# Designing a minibinder for a pyridoxamine 5'-phosphate oxidase family protein

The target is a pyridoxamine 5'-phosphate oxidase family protein from the Rhizobium/Agrobacterium group.

Target sequence: MLVREMTHNECLAVLRDGRLARMACAKDSTPYVVPIYYAYSGNRLYAFSMPGKKLDFLRSNPRACLQVDKSRGDHQWVSVIVDAAFRELPQEDPPGEERLHAWSLLSHHFDWWEPGGLKLQPQPQPLRAASRHIFFALDINALSGREARLGEPERVSPQ

Starting binder sequence: QSFREKAIRILEQQARETGNPEIRAEYERLIAEIRADPGLSDSETMSAMERVHALTQELFRRQQ

Every structure and outcome here is a computed prediction, and none has been checked by experiment.

## 1. M46V

Met46, in the binder's third helix, rests against the target's Pro95, Arg99, Leu100 and Trp103. Would the M46V mutant be preferred over the starting design for engaging the target?

Prediction: No, the starting design binds far better and remains the working design.

The mutant cannot be placed on the target with confidence, so its contacts are unknown. Valine is short, branched close to the backbone and less comfortable in a helix. It probably cannot span the surface that methionine covers.

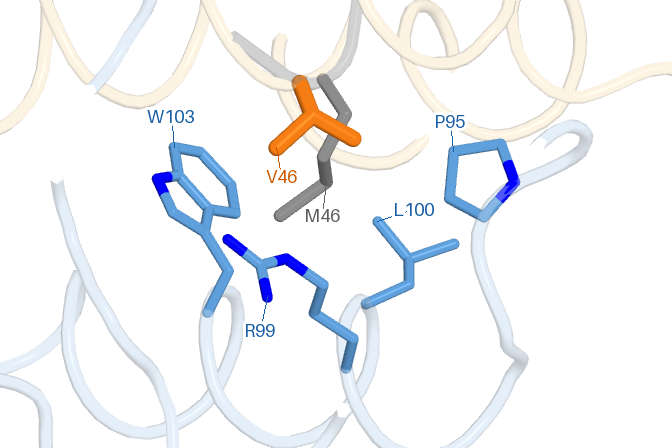
M46V overlaid on the starting pose beside target Pro95, Arg99, Leu100 and Trp103, with the old side chain gray, the new one orange and target residues blue. Throughout, dashed lines are the polar contacts of just the one model drawn; the text follows the consensus of the predictions, so the two can differ.

## 2. E58A

Farther along the same helix, the binder's Glu58 lies against Pro122 in a target loop. Would E58A help or hurt the interaction?

Prediction: Help. This mutant becomes the working design.

Ala58 only grazes the target's Leu120, while elsewhere the binder's Ser43 gains a hydrogen bond to target Asp93. So little new contact at position 58 hardly explains the gain. Perhaps it comes from removing a charge beside a nonpolar loop segment, or from alanine's liking for helices.

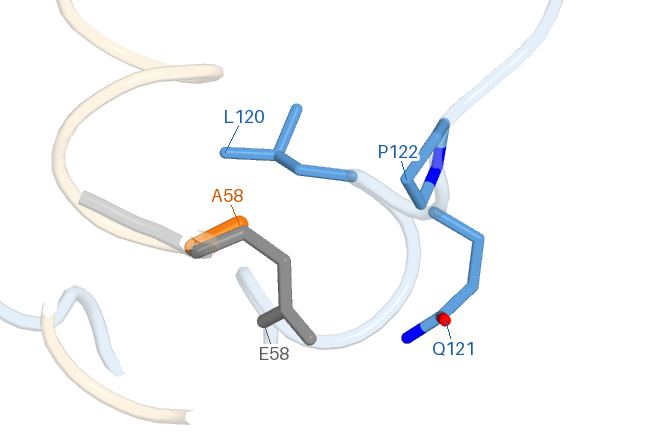
E58A with target Leu120, Gln121 and Pro122.

## 3. H53M

His53, in the middle of the binder's third helix, touches the target's Phe48, Trp103 and Ser107. If you tried H53M, what would you anticipate for binding?

Prediction: A large improvement. H53M joins E58A in the working design.

Met53 keeps Phe48 and Trp103 and now reaches the target's Leu106 and Phe135 in place of Ser107. These partners form a hydrophobic pocket, which a flexible, nonpolar chain likely fills better than a polar ring. The surroundings adjust too: binder Gln14 shifts from Ser107 and His108 toward Trp103, Thr18 hydrogen-bonds to target Asp111, and Asn20 meets target Trp113.

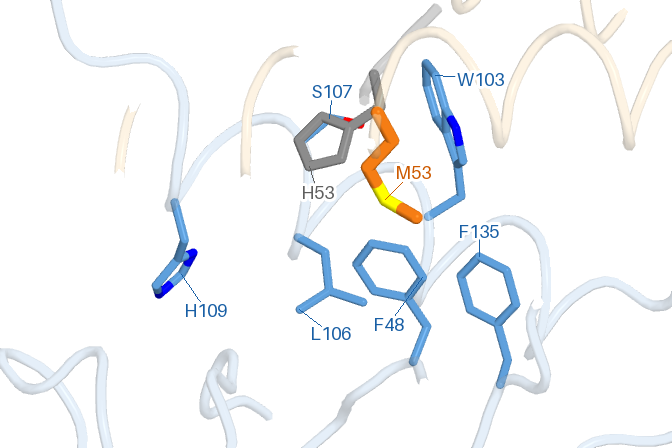
H53M with target Phe48, Trp103, Leu106, Ser107 and Phe135.

## 4. F3Y

Near the start of the binder's first helix, Phe3 leans on the target's Pro95 and Leu100. Which direction does binding move with F3Y?

Prediction: Downward, so the working design keeps Phe3.

Tyr3 touches the same residues, and a few contacts even appear elsewhere, so the contacts do not account for the decline. One possibility is that the added hydroxyl gives up water without finding a hydrogen-bond partner on this nonpolar patch.

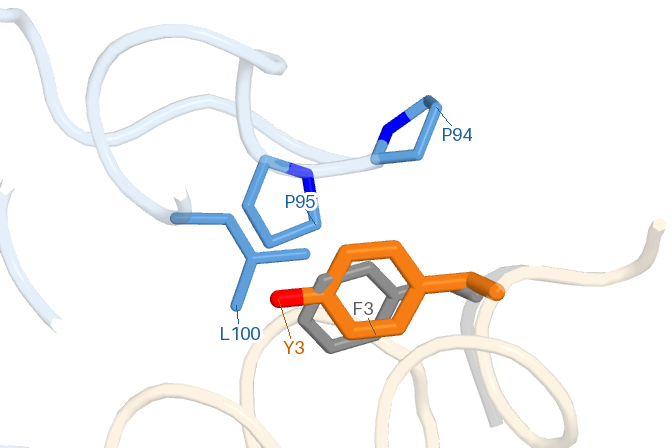
F3Y with target Pro94, Pro95 and Leu100.

## 5. F60K

Toward the end of the binder's third helix, Phe60 sits among the target's Arg19, Tyr37 and Phe110. Would the binder bind better or worse after F60K?

Prediction: Much worse, and Phe60 stays.

Lys60 lies along Phe110 and Trp112 and hydrogen-bonds to the Phe110 backbone, but it leaves Arg19 and Tyr37. The binder's Arg61 also loses Tyr37. A flat ring probably suits this aromatic site better than a thin chain, whose positive charge may also be unwelcome near Arg19.

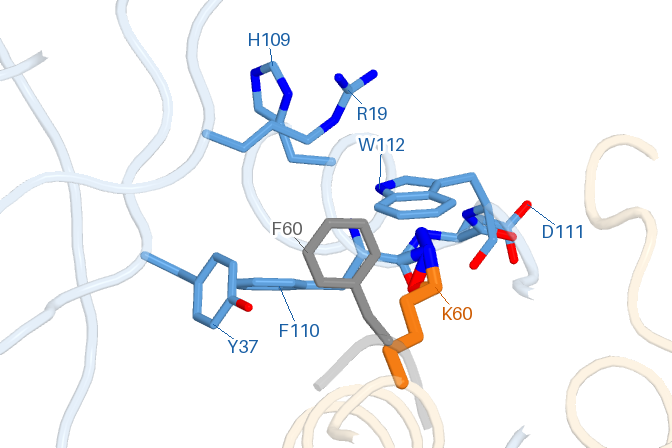
F60K with target Arg19, Tyr37, Phe110 and Trp112.

## 6. E17K

Glu17, at the end of the binder's first helix, only brushes the target's His108 in the working design. Would the charge-reversed E17K mutant be preferred for engaging the target?

Prediction: No; neither binds noticeably better. Glu17 is retained.

Lys17 makes only glancing contact with His108 and Asp111. An opposite charge nearby does not guarantee a salt bridge, and this position seems too loosely engaged for its charge to matter much.

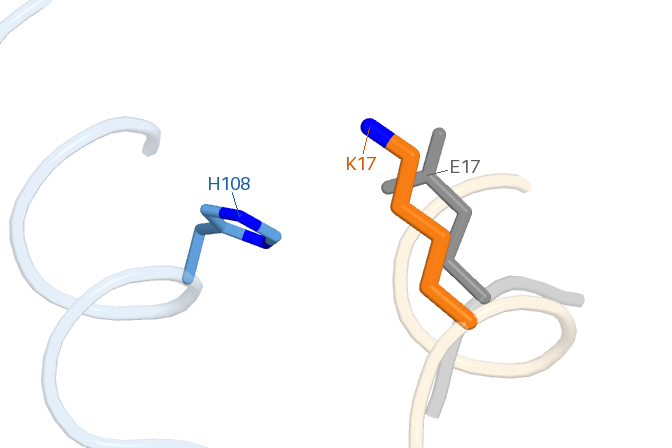
E17K with target His108.

## 7. R62K

Near the binder's C-terminus, Arg62 rests on the target's Leu118 and hydrogen-bonds to the backbone of Lys119. Would R62K help or hurt?

Prediction: Neither, really. The working design is unchanged.

Lys62 keeps the contact with Leu118 but lacks the hydrogen bond. Both side chains offer a nonpolar stem and a positive tip, which may be enough here. An exposed hydrogen bond competes with water and often contributes little.

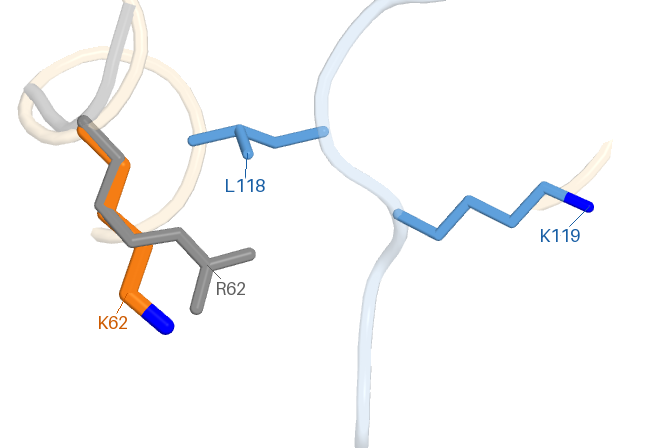
R62K with target Leu118 and Lys119.

## 8. N20F

Asn20, in the loop between the binder's first and second helices, touches the target's Trp113. What would you expect for binding if you tried N20F?

Prediction: A steep decline, so Asn20 remains.

Phe20 finds no lasting contact with the target, despite the aromatic residue nearby. Its neighbors let go as well: binder Pro21 loses target Trp113, and binder Glu22 loses target Lys119. Asparagine often stabilizes the turn leading into a helix, so the replacement may disturb the shape that presents this whole segment.

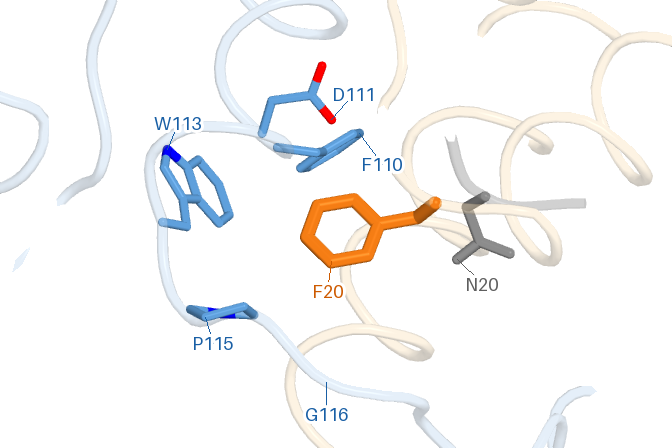
N20F with target Phe110, Asp111, Trp113, Pro115 and Gly116.

## 9. Q57N

Gln57, in the binder's third helix, contacts the target's Phe48 and Phe110. Which way does binding move with Q57N?

Prediction: Nowhere; it stays essentially flat. Gln57 is kept.

Asn57 has the same amide group on a chain one carbon shorter, and it still reaches both rings. The site apparently tolerates either length.

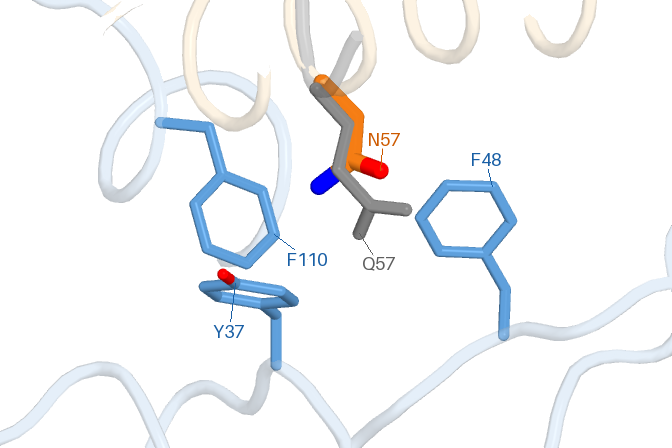
Q57N with target Tyr37, Phe48 and Phe110.

## 10. G39S

Gly39, in the loop before the binder's third helix, lies just within reach of the target's Arg128. Is binding better or worse after G39S?

Prediction: Neither, it should be similar. The working design keeps Gly39.

Ser39 does form a hydrogen bond with Arg128. At this edge of the interface, that bond probably just stands in for one with water, leaving little net benefit.

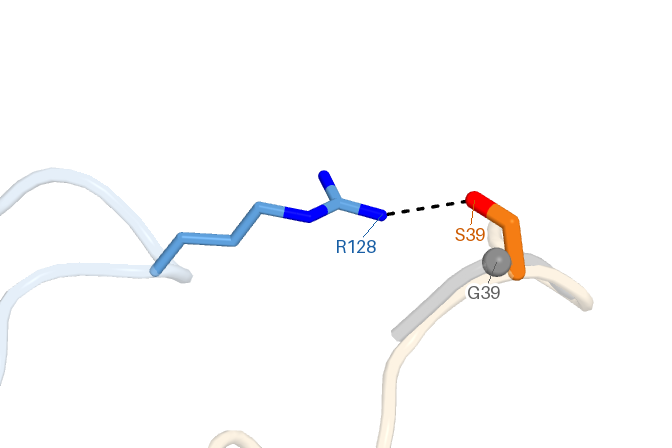
G39S with target Arg128.

## 11. D42M

At the start of the binder's third helix, Asp42 touches the target's Pro94 and sits close to the like charge of target Asp93. Would the D42M mutant be preferred over the working design?

Prediction: No, the working design binds far better, and Asp42 stays.

Met42 removes the like-charge pairing and touches both Pro94 and Pro95, so the contacts fail to explain the loss. The cause may lie within the binder, since aspartate is well suited to the first turn of a helix, where its charge complements the exposed backbone amides.

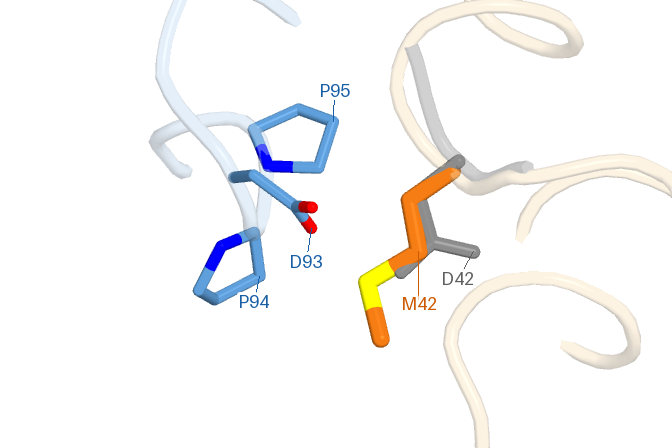
D42M with target Asp93, Pro94 and Pro95.

## 12. M46F

In the working design, the binder's Met46 contacts the target's Pro95, Arg99 and Trp103. Would M46F help or hurt the interaction?

Prediction: Help. The working design now carries E58A, H53M and M46F.

Phe46 keeps those partners and adds the target's Leu100 and Phe135, although binder Ser47 loses target Ala130. The broad ring likely fills this largely nonpolar hollow more completely. That fits the earlier result with valine: the site appears to reward reach and bulk.

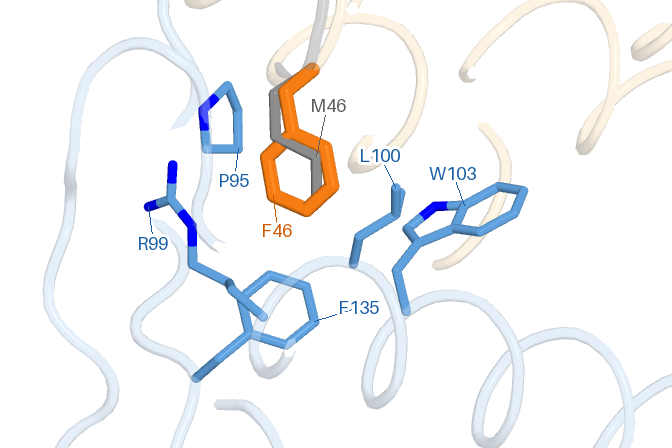
M46F with target Pro95, Arg99, Leu100, Trp103 and Phe135.

## 13. K6R

Lys6, in the binder's first helix, forms a salt bridge with the target's Glu97 and lies against Leu100. If you tried K6R, what outcome would you anticipate?

Prediction: Essentially no change in binding. Lys6 is retained.

Arg6 preserves the salt bridge and gives up the Leu100 contact, while far away binder Gln63 loses target Trp112. Either positive side chain seems an adequate partner for Glu97.

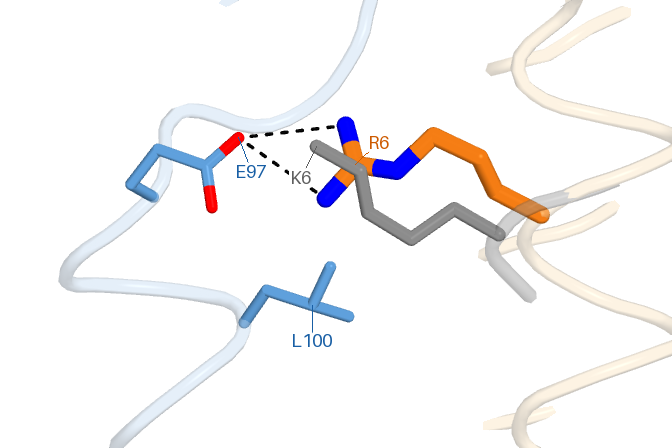
K6R with target Glu97 and Leu100.

## 14. R51W

Arg51, in the binder's third helix, lies along the target's Gln125 and Ala129 and hydrogen-bonds to the backbone of Pro126, Leu127 and Ala129. In which direction does R51W move binding?

Prediction: Downward. The working design keeps Arg51.

Trp51 touches Gln125, Ser131 and His133 and keeps the bond to Ala129, but those to Pro126 and Leu127 disappear. Arginine's forked tip can hold several backbone carbonyls at once. Tryptophan cannot, and its extra surface apparently does not make up the difference.

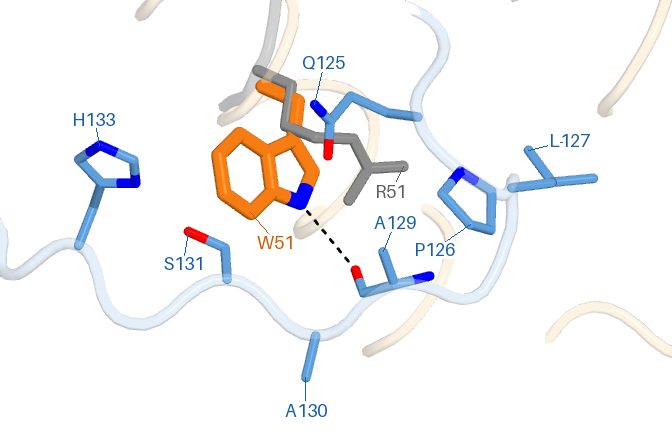
R51W with the target loop residues Gln125, Pro126, Leu127, Ala129, Ser131 and His133.

## 15. F46E

The binder's Phe46 is surrounded by the target's Pro95, Arg99, Leu100, Trp103 and Phe135. Would the binder bind better or worse after F46E?

Prediction: Far worse, so Phe46 stays.

Glu46 forms a salt bridge with Arg99 and still touches Pro95, but it abandons Leu100, Trp103 and Phe135. Binder Phe3 and Asp42 also lose target Pro94. The charge pair probably cannot repay the lost hydrophobic contact. Taken together, the replacements here suggest a need for a side chain that is both large and nonpolar.

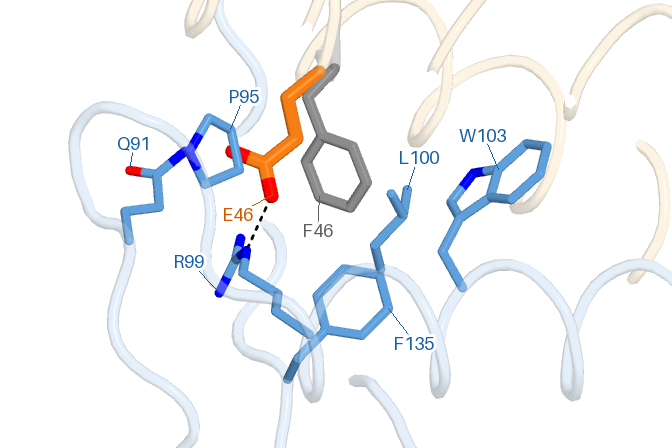
F46E with target Pro95, Arg99, Leu100, Trp103 and Phe135.

## 16. E50Y

One helical turn along, the binder's Glu50 hydrogen-bonds to the target's Ser131 and rests against Phe135. Would the E50Y mutant be favored over the working design for engaging the target?

Prediction: No, the working design binds much better and keeps Glu50.

Tyr50 touches Ser131 and His133 but loses both the hydrogen bond and Phe135. More distantly, binder Thr18 releases target Asp111, and Asn20 and Pro21 release target Trp113. The bulky ring may shift the binder's seating. It also removes a negative charge near target Arg99, which forms a salt bridge with Glu50 in the starting design.

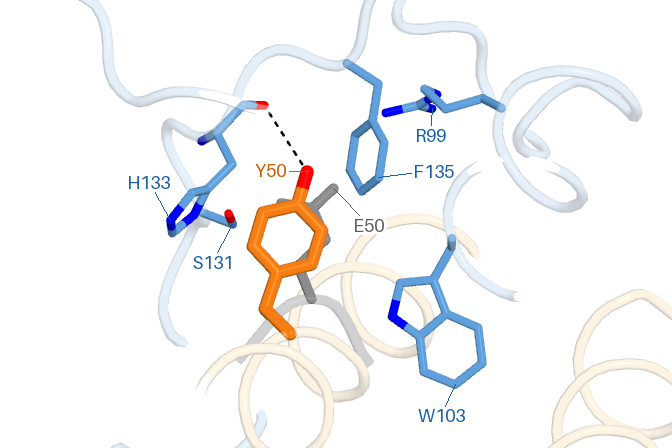
E50Y with target Arg99, Trp103, Ser131, His133 and Phe135.

## 17. Q14M

Gln14, in the binder's first helix, touches the target's Trp103 and hydrogen-bonds to the backbone of Ser104. Would Q14M help or hurt?

Prediction: Help. Q14M is carried into the working design.

Met14 gives up the hydrogen bond but lies along Trp103, Ser107 and His108. Elsewhere, binder Glu17 hydrogen-bonds to target His108, Thr56 meets target Asp111, and Arg62 bonds to the target's Lys119 backbone. A nonpolar chain of similar length probably fits this face of the target helix more snugly, and costs less to bury than an amide.

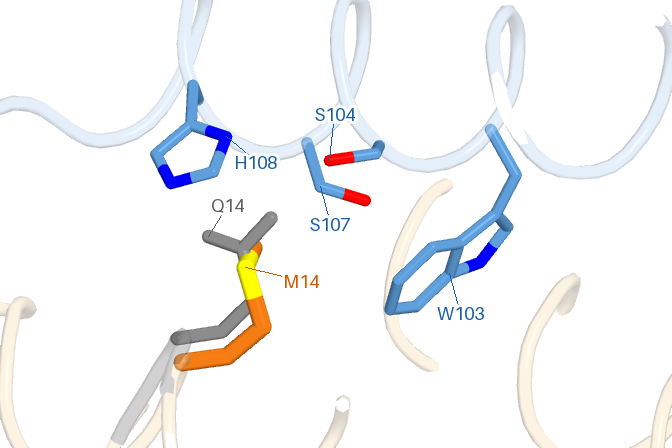
Q14M with target Trp103, Ser104, Ser107 and His108.

## 18. M53H

The binder's Met53 contacts the target's Phe48, Trp103, Leu106 and Phe135. With Phe46 and Met14 now in place, what would you anticipate from M53H, which restores the starting residue?

Prediction: A large decline in binding. Met53 stays.

His53 keeps Phe48 and hydrogen-bonds to Ser107, but loses Trp103, Leu106 and Phe135. Binder Thr18 and Asn20 also lose the target contacts that arrived with H53M. The same preference in both directions supports the inference that filling this pocket is worth more than a polar bond at its rim.

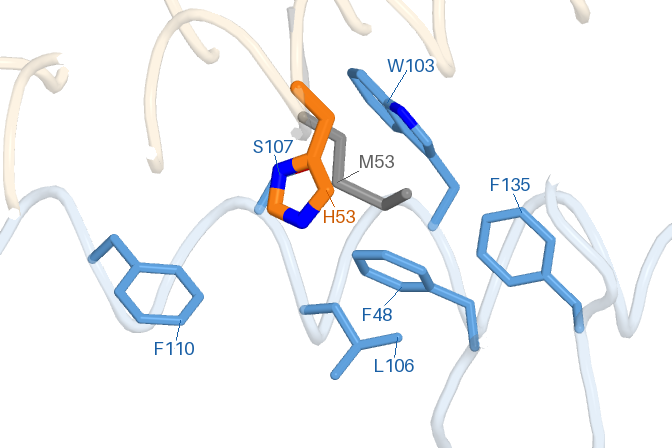
M53H with target Phe48, Trp103, Leu106, Ser107 and Phe135.

## What the target wants from a binder

The best design overall carries Q14M, M46F, H53M and E58A. It is predicted to bind far better than the starting design, with a confidently modelled interface.

Final binder sequence: QSFREKAIRILEQMARETGNPEIRAEYERLIAEIRADPGLSDSETFSAMERVMALTQALFRRQQ

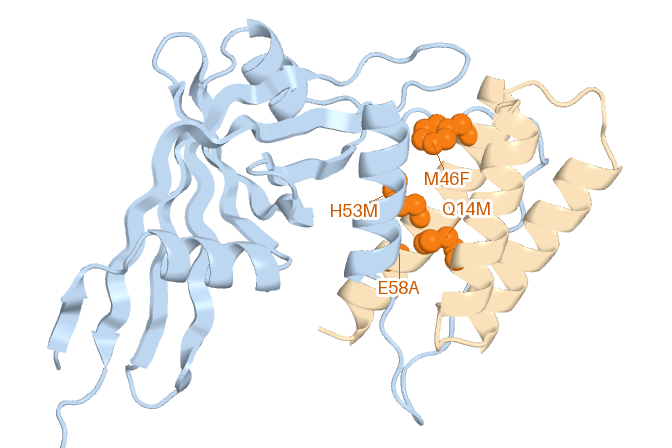
The whole final complex, with the target pale blue, the binder pale orange and the side chains that differ from the start as orange spheres.

The predictions favor a hydrophobic core built around the target's Trp103. Binder position 46 does best with a large nonpolar ring reaching Leu100 and Phe135, position 53 with methionine extending to Phe48, Leu106 and Phe135, and position 14 with methionine along the target helix. On the flanks, phenylalanine is preferred at binder position 3, against target Pro95 and Leu100, and at position 60, among target Arg19, Tyr37 and Phe110. Alanine is favored over glutamate at position 58.

Certain polar residues of the binder also appear worth keeping. Arg51 holds the backbone of the target loop from Pro126 to Ala129, and Glu50 pairs with target Arg99 and Ser131. Asn20 and Asp42 may matter chiefly for the binder's own shape. Binder positions 6, 17, 39, 57 and 62 tolerate the replacements tried, without predicted gain.

The predictions argue against a short or charged side chain at binder position 46, histidine at 53, a hydroxyl on the ring at 3, lysine at 60, and bulky hydrophobic replacements at 20, 42, 50 and 51. Above all, they disfavor trading a well-filled hydrophobic site for a new hydrogen bond or salt bridge.